The starting design was a 65-residue minibinder against a DUF3127 domain-containing protein from Sphingobacterium. All structures and outcomes here were computed, and none was measured.

Target sequence: MATTTLKGIVKDVLPVETYNDGTGRKQTIVLFIPGYVDQWSGEKKGADEEWGVDIFNDNIEKHSLNNNCIDKKAEVEVYLKGKAYDKKDGSGRAFLIGASLKTIKLLESAGTAFKESATGDDGDLPF

Starting binder: GSPNLRVRVEYREEDGTWYAYAYAERNGRVIAAVPFPVDEDEIEDGEAYYWAENILKDYLAGDEQ

Predicted structure:
Amino acid sequence: MATTTLKGIVKDVLPVETYNDGTGRKQTIVLFIPGYVDQWSGEKKGADEEWGVDIFNDNIEKHSLNNNCIDKKAEVEVYLKGKAYDKKDGSGRAFLIGASLKTIKLLESAGTAFKESATGDDGDLPF
Amino acid sequence: GSPNLRVRVEYREEDGTWYAYAYAERNGRVIAAVPFPVDEDEIEDGEAYYWAENILKDYLAGDEQ
């Protein structure tokens, strides 16, 4: 199973949704990943991204994420999942991709790992 | 997708690979049956059923991706 690690800021923790006639539950977290900044020019060279990372059923309670995670720097390991099927009309294949949560490590608001401050109230810092 | 779409999923192991067989039903009739491979963990944690719902909606919408 393919995995990767995303580094960014938790932008949102969405409400739990249901499926399968109410017996299935899914929670999505939104990870904001800022675009590349060219250190020579100081210009942003890549687009910012927002990733929806899904958490299913009992895994929701296992991770127990809530609104207190918002604005924290996170290192998120995801399973990358690819699904494909033959199109109804026989014209070829359709491809779907998704990400589901494997592990998450939260840091204090944008600074504790970057800055060795005794106060802990330093402002937001870039990664 | 149709608001009356009902999903039913069967899981079968074939040649060492698990498959989800996603059936879409509308007005009491099966209108689509779409197999796709799944991991056992996806079945156990309920994620496979969510994929089945999404695949059937995409399949029935006639999306030409």
């Amino acid at each position: 199973m393919a995995t990767t690690t995303l580094k960014g800021i938790v932008k949102d923790v969405l409400p739990v949704e249901t499926y399968n006639d109410g017996t299935g539950r899914k929670q999505t977290i939104v990870l904001f990943i800022p675009g590349y900044v060219d250190q020579w020019s100081g210009e942003k060279k890549g687009a910012d991204e927002e990733w929806g990372v899904d958490i299913f059923n009992d895994n929701i309670e296992k991770h127990s994420l809530n609104n207190n995670c918002i604005d924290k720097k996170a290192e998120v390991e995801v399973y990358l999942k690819g699904k494909a099927y033959d199109k109804k009309d026989g014209s070829g294949r359709a491809f779907l991709i998704g990400a589901s949560l494997k592990t998450i490590k939260l840091l204090e608001s944008a600074g504790t790992a970057f800055k060795e401050s005794a106060t802990g109230d330093d402002g937001d810092l870039p990664f | 997708g149709s608001p009356n779409l009902r999903v039913r999923v069967e899981y079968r192991e074939e040649d060492g690979t698990w498959y989800a067989y996603a059936y879409a039903e509308r007005n009491g009739r099966v209108i689509a049956a779409v197999p796709f491979p799944v991991d056992e963990d996806e079945i156990e944690d309920g994620e496979a059923y969510y994929w089945a719902e999404n695949i059937l909606k995409d399949y029935l919408a006639g999306d030409e991706q």

The binder sat mainly on the target's strands, using its second helix. Binder Y49 and Y50 lay against target Y19, W51 rested between target K81, K83 and L96, and the helix's far end covered target Y85. Binder E42 and E47 paired with target lysines, while strand 3 ran alongside target K83 and Y85.

## Variant 1: E42T, W51R, E64R

E42, in helix 1, had formed salt bridges with target K81 and K83. In helix 2, W51 had touched those lysines and target L96, I97 and G98, while E64 had no lasting contact. Introducing these edits was predicted to lower binding sharply.

The variant could not be placed reliably on the target. Removing an acid and adding arginine beside lysines plausibly caused repulsion, though no edit was isolated.

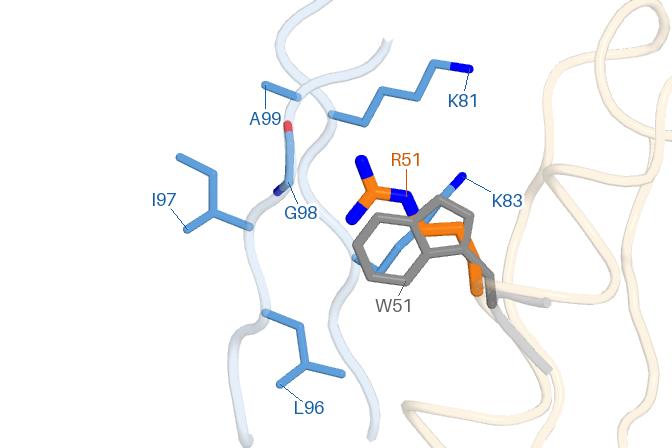
W51R laid onto the earlier pose near target K81, K83 and L96, with the old side chain gray, the new one orange and target residues blue. Throughout, dashed lines are the polar contacts of just the one model drawn; the description keeps to bonds found in a majority of the models.

## Variant 2: G46A, E47R, Q65R

The backbone of loop residue G46 had hydrogen-bonded to target Y19. E47, in helix 2, had leaned on target F56 and paired with target K81; terminal Q65 was free. Per the model, these edits probably lowered affinity greatly.

A46 only grazed target Y19 and N20, and R47 kept the F56 contact without the salt bridge. Charge reversal was a likely cause, though alanine may also have strained the loop.

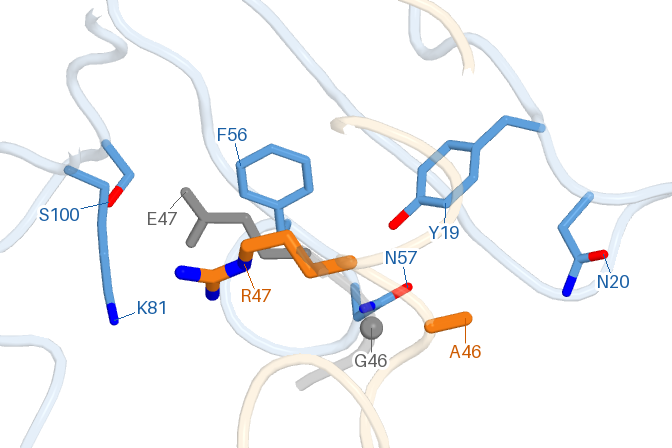
E47R and G46A with target Y19, N20, F56 and K81.

## Variant 3: E47H, Y49L, L60S

In helix 2, E47 had engaged target F56 and K81, Y49 had lain against target Y19 and hydrogen-bonded to target N20, and L60 had no steady partner. The variant behaved in the model as a severely compromised binder.

No dependable pose emerged. Lost charge, lost aromatic packing or a less stable helix could each have contributed.

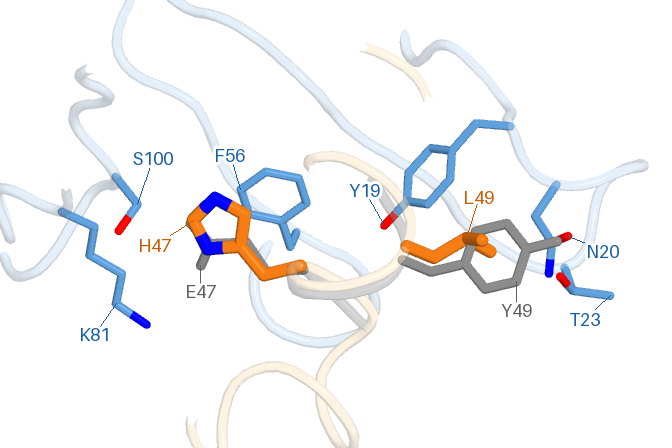
E47H and Y49L with target Y19, N20, F56 and K81.

## Variant 4: N54R

N54, midway along helix 2, had made no consistent target contact. The prediction flagged N54R as probably tighter than the running best, and it was carried forward.

R54 hydrogen-bonded to the backbone of target I97. Arginine's length apparently let it reach a strand that asparagine could not.

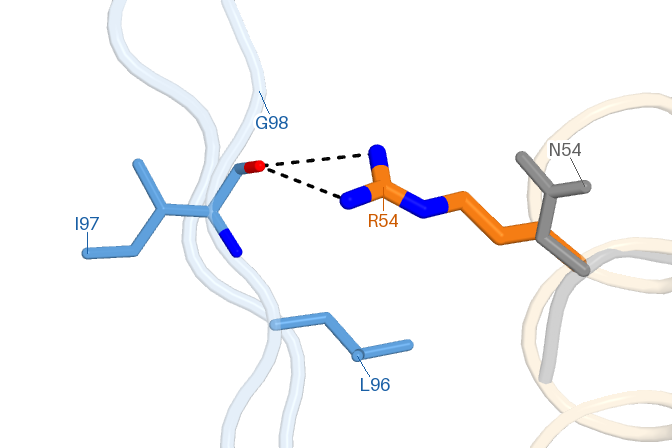
N54R with target L96, I97 and G98.

## Variant 5: S2L

S2, in the N-terminal loop, had no regular target partner. S2L yielded a binder predicted to be about equivalent to the running best and was not kept.

L2 also stayed off the target. The bond from binder R54 to target I97 was among the contacts that vanished, suggesting that this bond alone did not explain arginine's benefit.

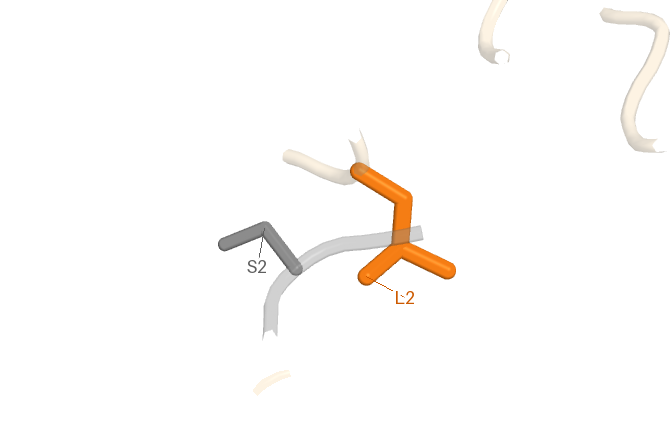
S2L, with no target residue near enough to draw.

## Variant 6: Y50M, W51F, E53K

In helix 2, Y50 had nestled among target Y19, K26 and F56, hydrogen-bonding to K26. W51 had spanned target K81, K83 and L96 to G98, and E53 had touched target Y19 and the N20 backbone. The modelled effect on the binder's hold was a loosening.

M50 kept the packing without the hydrogen bond, F51 no longer reached target I97, and K53 disengaged. Any of these losses could have mattered.

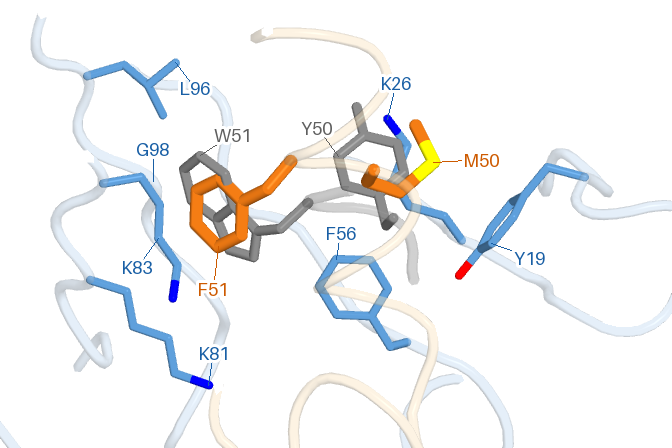
W51F and Y50M with target Y19, K26, F56, K81, K83 and L96.

## Variant 7: D58P

D58, in helix 2, had hydrogen-bonded to target Y85 and rested against it and target L96. Introducing proline was predicted to cut binding steeply.

P58 merely brushed target K88, and binder Y49, W51 and R54 each lost contacts. Proline lacks the amide hydrogen that a helix relies on, so it probably distorted the main binding helix.

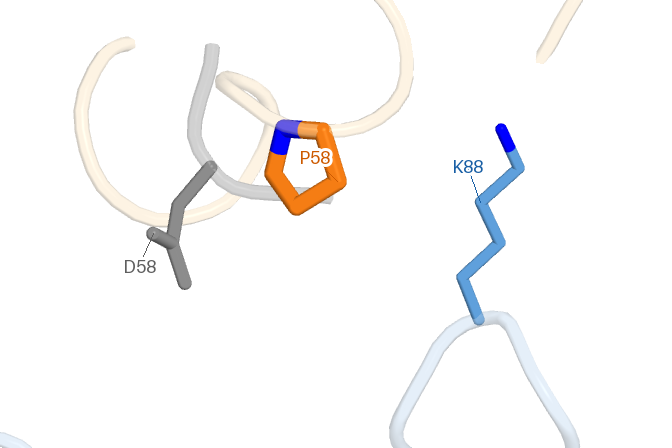
D58P near target K88, with the old binder laid onto the new pose.

## Variant 8: F36M

F36, in strand 3, had pressed against target K83. Per the model, F36M probably lowered affinity.

M36 still touched that lysine, but the backbone hydrogen bond to it from binder P37 disappeared. A rigid ring may have positioned the strand better than flexible methionine did.

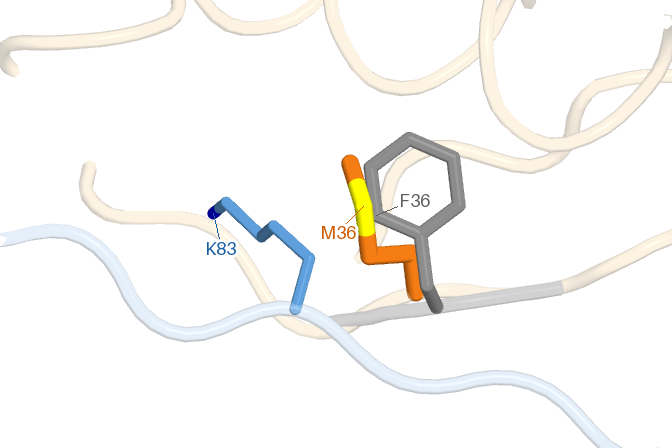
F36M with target K83.

## Variant 9: D45N, E47L, D63N

D45, in helix 1, had bonded through its backbone to target N57. In helix 2, E47 had met target F56 and K81, and D63 had touched target K88. The variant behaved computationally as a weaker binder.

N45 and N63 retained their contacts. L47 stayed on target F56 but could not pair with K81, making it the likeliest cause, although binder D39 picked up a salt bridge to that lysine.

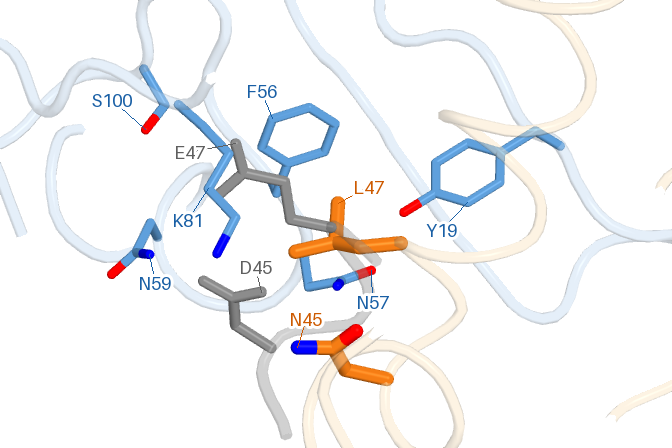
E47L and D45N with target F56, N57 and K81.

## Variant 10: E47D

E47 had lain on target F56 while reaching the charge of target K81. The prediction flagged E47D as probably looser than the running best.

D47 kept the packing but lost the salt bridge, and binder contacts with target Y85 and I97 also slipped. Since aspartate has the same charge and is one carbon shorter, reach appeared to matter.

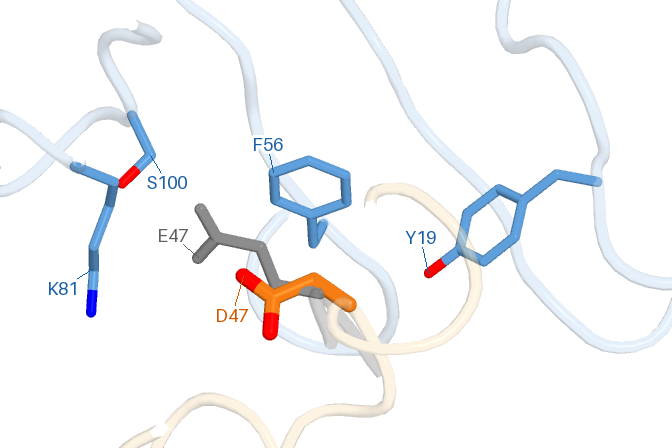
E47D with target Y19, F56 and K81.

## Variant 11: P37W, E47Q, W51N

P37, in strand 3, had made a backbone hydrogen bond to target K83. E47 had engaged target F56 and K81, and W51 the patch around target K83 and L96. Together, these edits yielded a far looser binder in the model.

W37 preserved the backbone bond, but Q47 lost the salt bridge and N51 scarcely reached target K83. Losing both the charge and the broad ring at 51 probably undermined the centre of the interface.

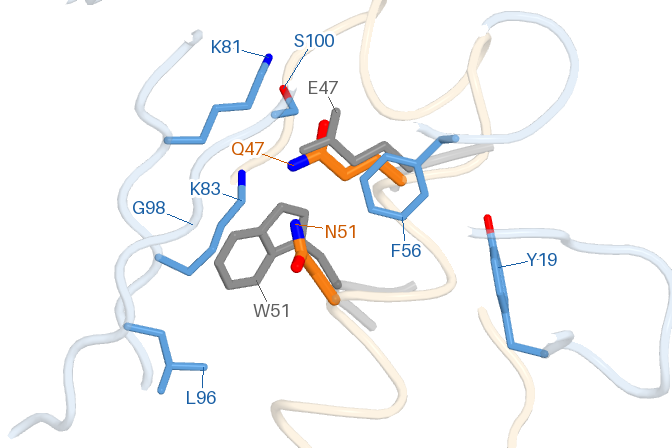
E47Q and W51N with target F56, K81, K83 and L96.

## Variant 12: E14I, N27R, P37Q

E14, in strand 1, and loop residue N27 had no stable target contacts; the P37 backbone had bonded to target K83. The predicted effect was a tighter hold, and all three edits joined N54R in the running best.

Q37 kept the backbone bond, while I14 and R27 remained unengaged. Some contacts with target K83 and Y85 were lost, so the interface did not explain the gain, and no single edit could be credited.

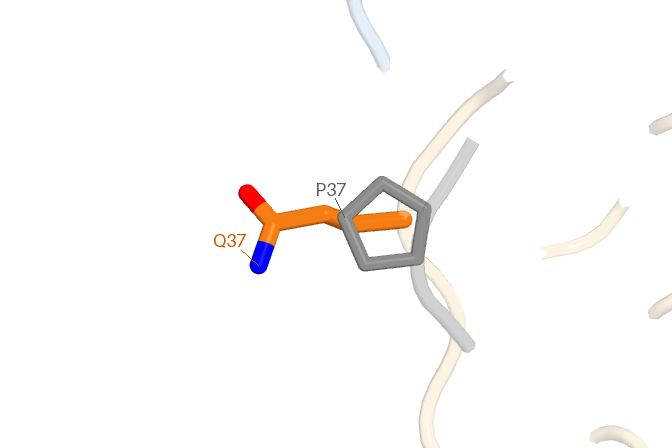
P37Q, with no target residue near enough to draw.

## Variant 13: Y49H

Y49 had covered target Y19 and N20, hydrogen-bonding to the latter. Introducing histidine was predicted to leave binding about intact, and the running best kept tyrosine.

H49 reproduced those contacts, so a smaller polar ring seemed sufficient here.

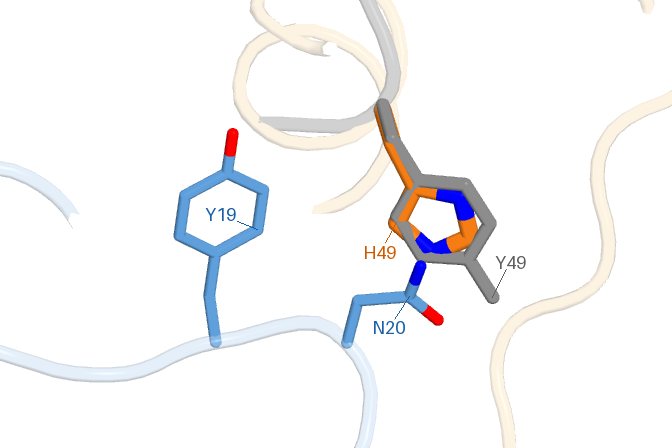
Y49H with target Y19 and N20.

## Variant 14: D58K

In the running best, D58 had only skimmed target Y85 and L96. Per the model, D58K probably made little difference to affinity, and it was not retained.

K58 settled against target L96, while binder E53 lost its packing with target Y19. Tolerance of the opposite charge suggested that proline's earlier cost had come from the backbone.

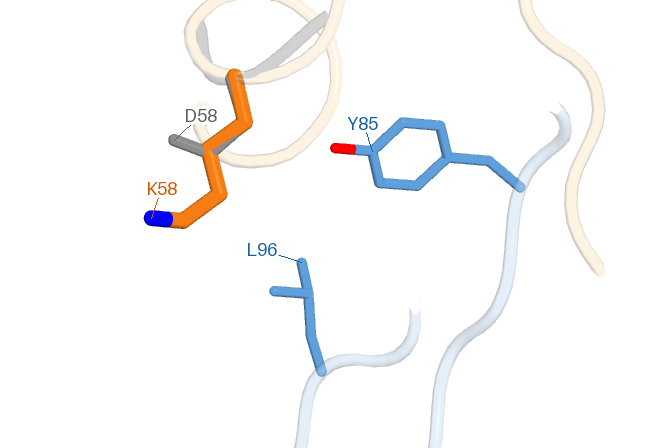
D58K with target Y85 and L96.

## Variant 15: Y50H

Y50 had sat among target Y19, K26 and F56, with a hydrogen bond to K26. The variant behaved in the prediction as a poorer binder.

H50 kept the same partners and the bond, so the contacts offered no clear explanation. Tyrosine's larger, less polar ring may have filled this aromatic site better.

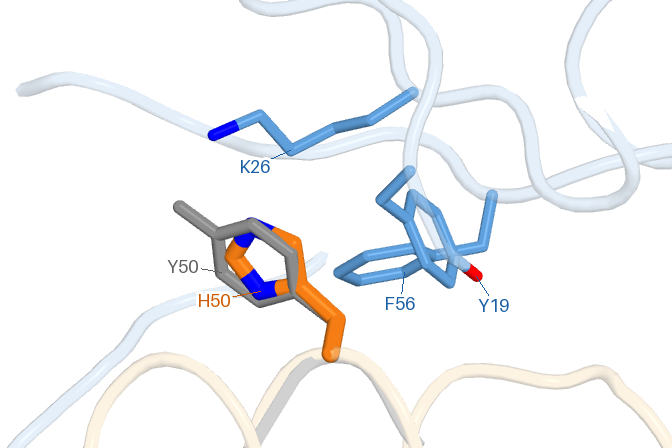
Y50H with target Y19, K26 and F56.

## Variant 16: D45N, Y49H, E64D

The D45 backbone had bonded to target N57, Y49 had engaged target Y19 and N20, and E64 had no steady partner. The model flagged the variant as probably indistinguishable from the running best, which stayed unchanged.

N45 and H49 preserved their contacts, and D64 remained free. This tolerance made D45N a less likely cause of the decline in variant 9.

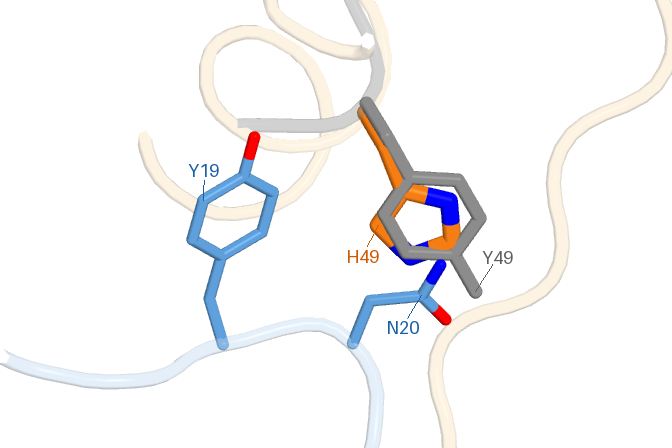
Y49H alongside target Y19 and N20.

## Final design and what the target favored

The best design overall carried E14I, N27R, P37Q and N54R. It was predicted to bind better than the start, with a confidently modelled interface.

Final binder: GSPNLRVRVEYREIDGTWYAYAYAERRGRVIAAVPFQVDEDEIEDGEAYYWAERILKDYLAGDEQ

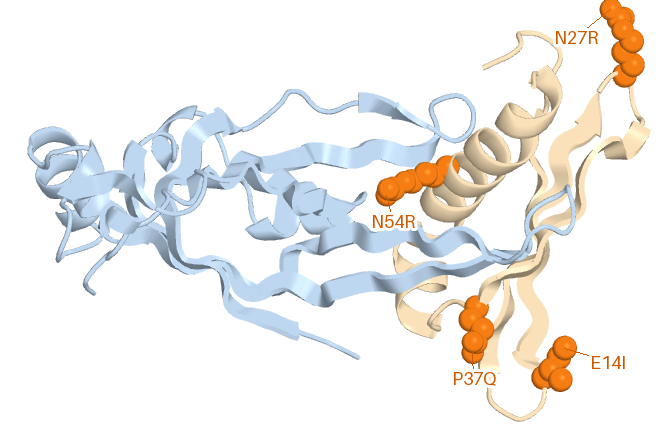
The final complex, with the target pale blue, the binder pale orange and side chains that differ from the start as orange spheres.

The predictions favored acids facing the target's lysines, with large aromatic rings beside them. At binder 47, glutamate had both the charge and the length to pair with target K81, and every variant replacing it fared worse. Tyrosine was preferred to histidine at 50, against target Y19, K26 and F56, and phenylalanine to methionine at 36, against target K83. Binder W51 and E42 also appeared worth keeping, though they were changed only alongside other edits.

Arginine was favored over asparagine at binder 54, where it finally lay against target L96 without the earlier I97 bond. Binder 37 and 45 bonded through their backbones and seemed less particular about side chains, while 49 accepted histidine and 58 accepted lysine. The predictions argued against proline within helix 2, smaller residues at 50 and probably 51, and shortening, neutralizing or reversing the acid at 47.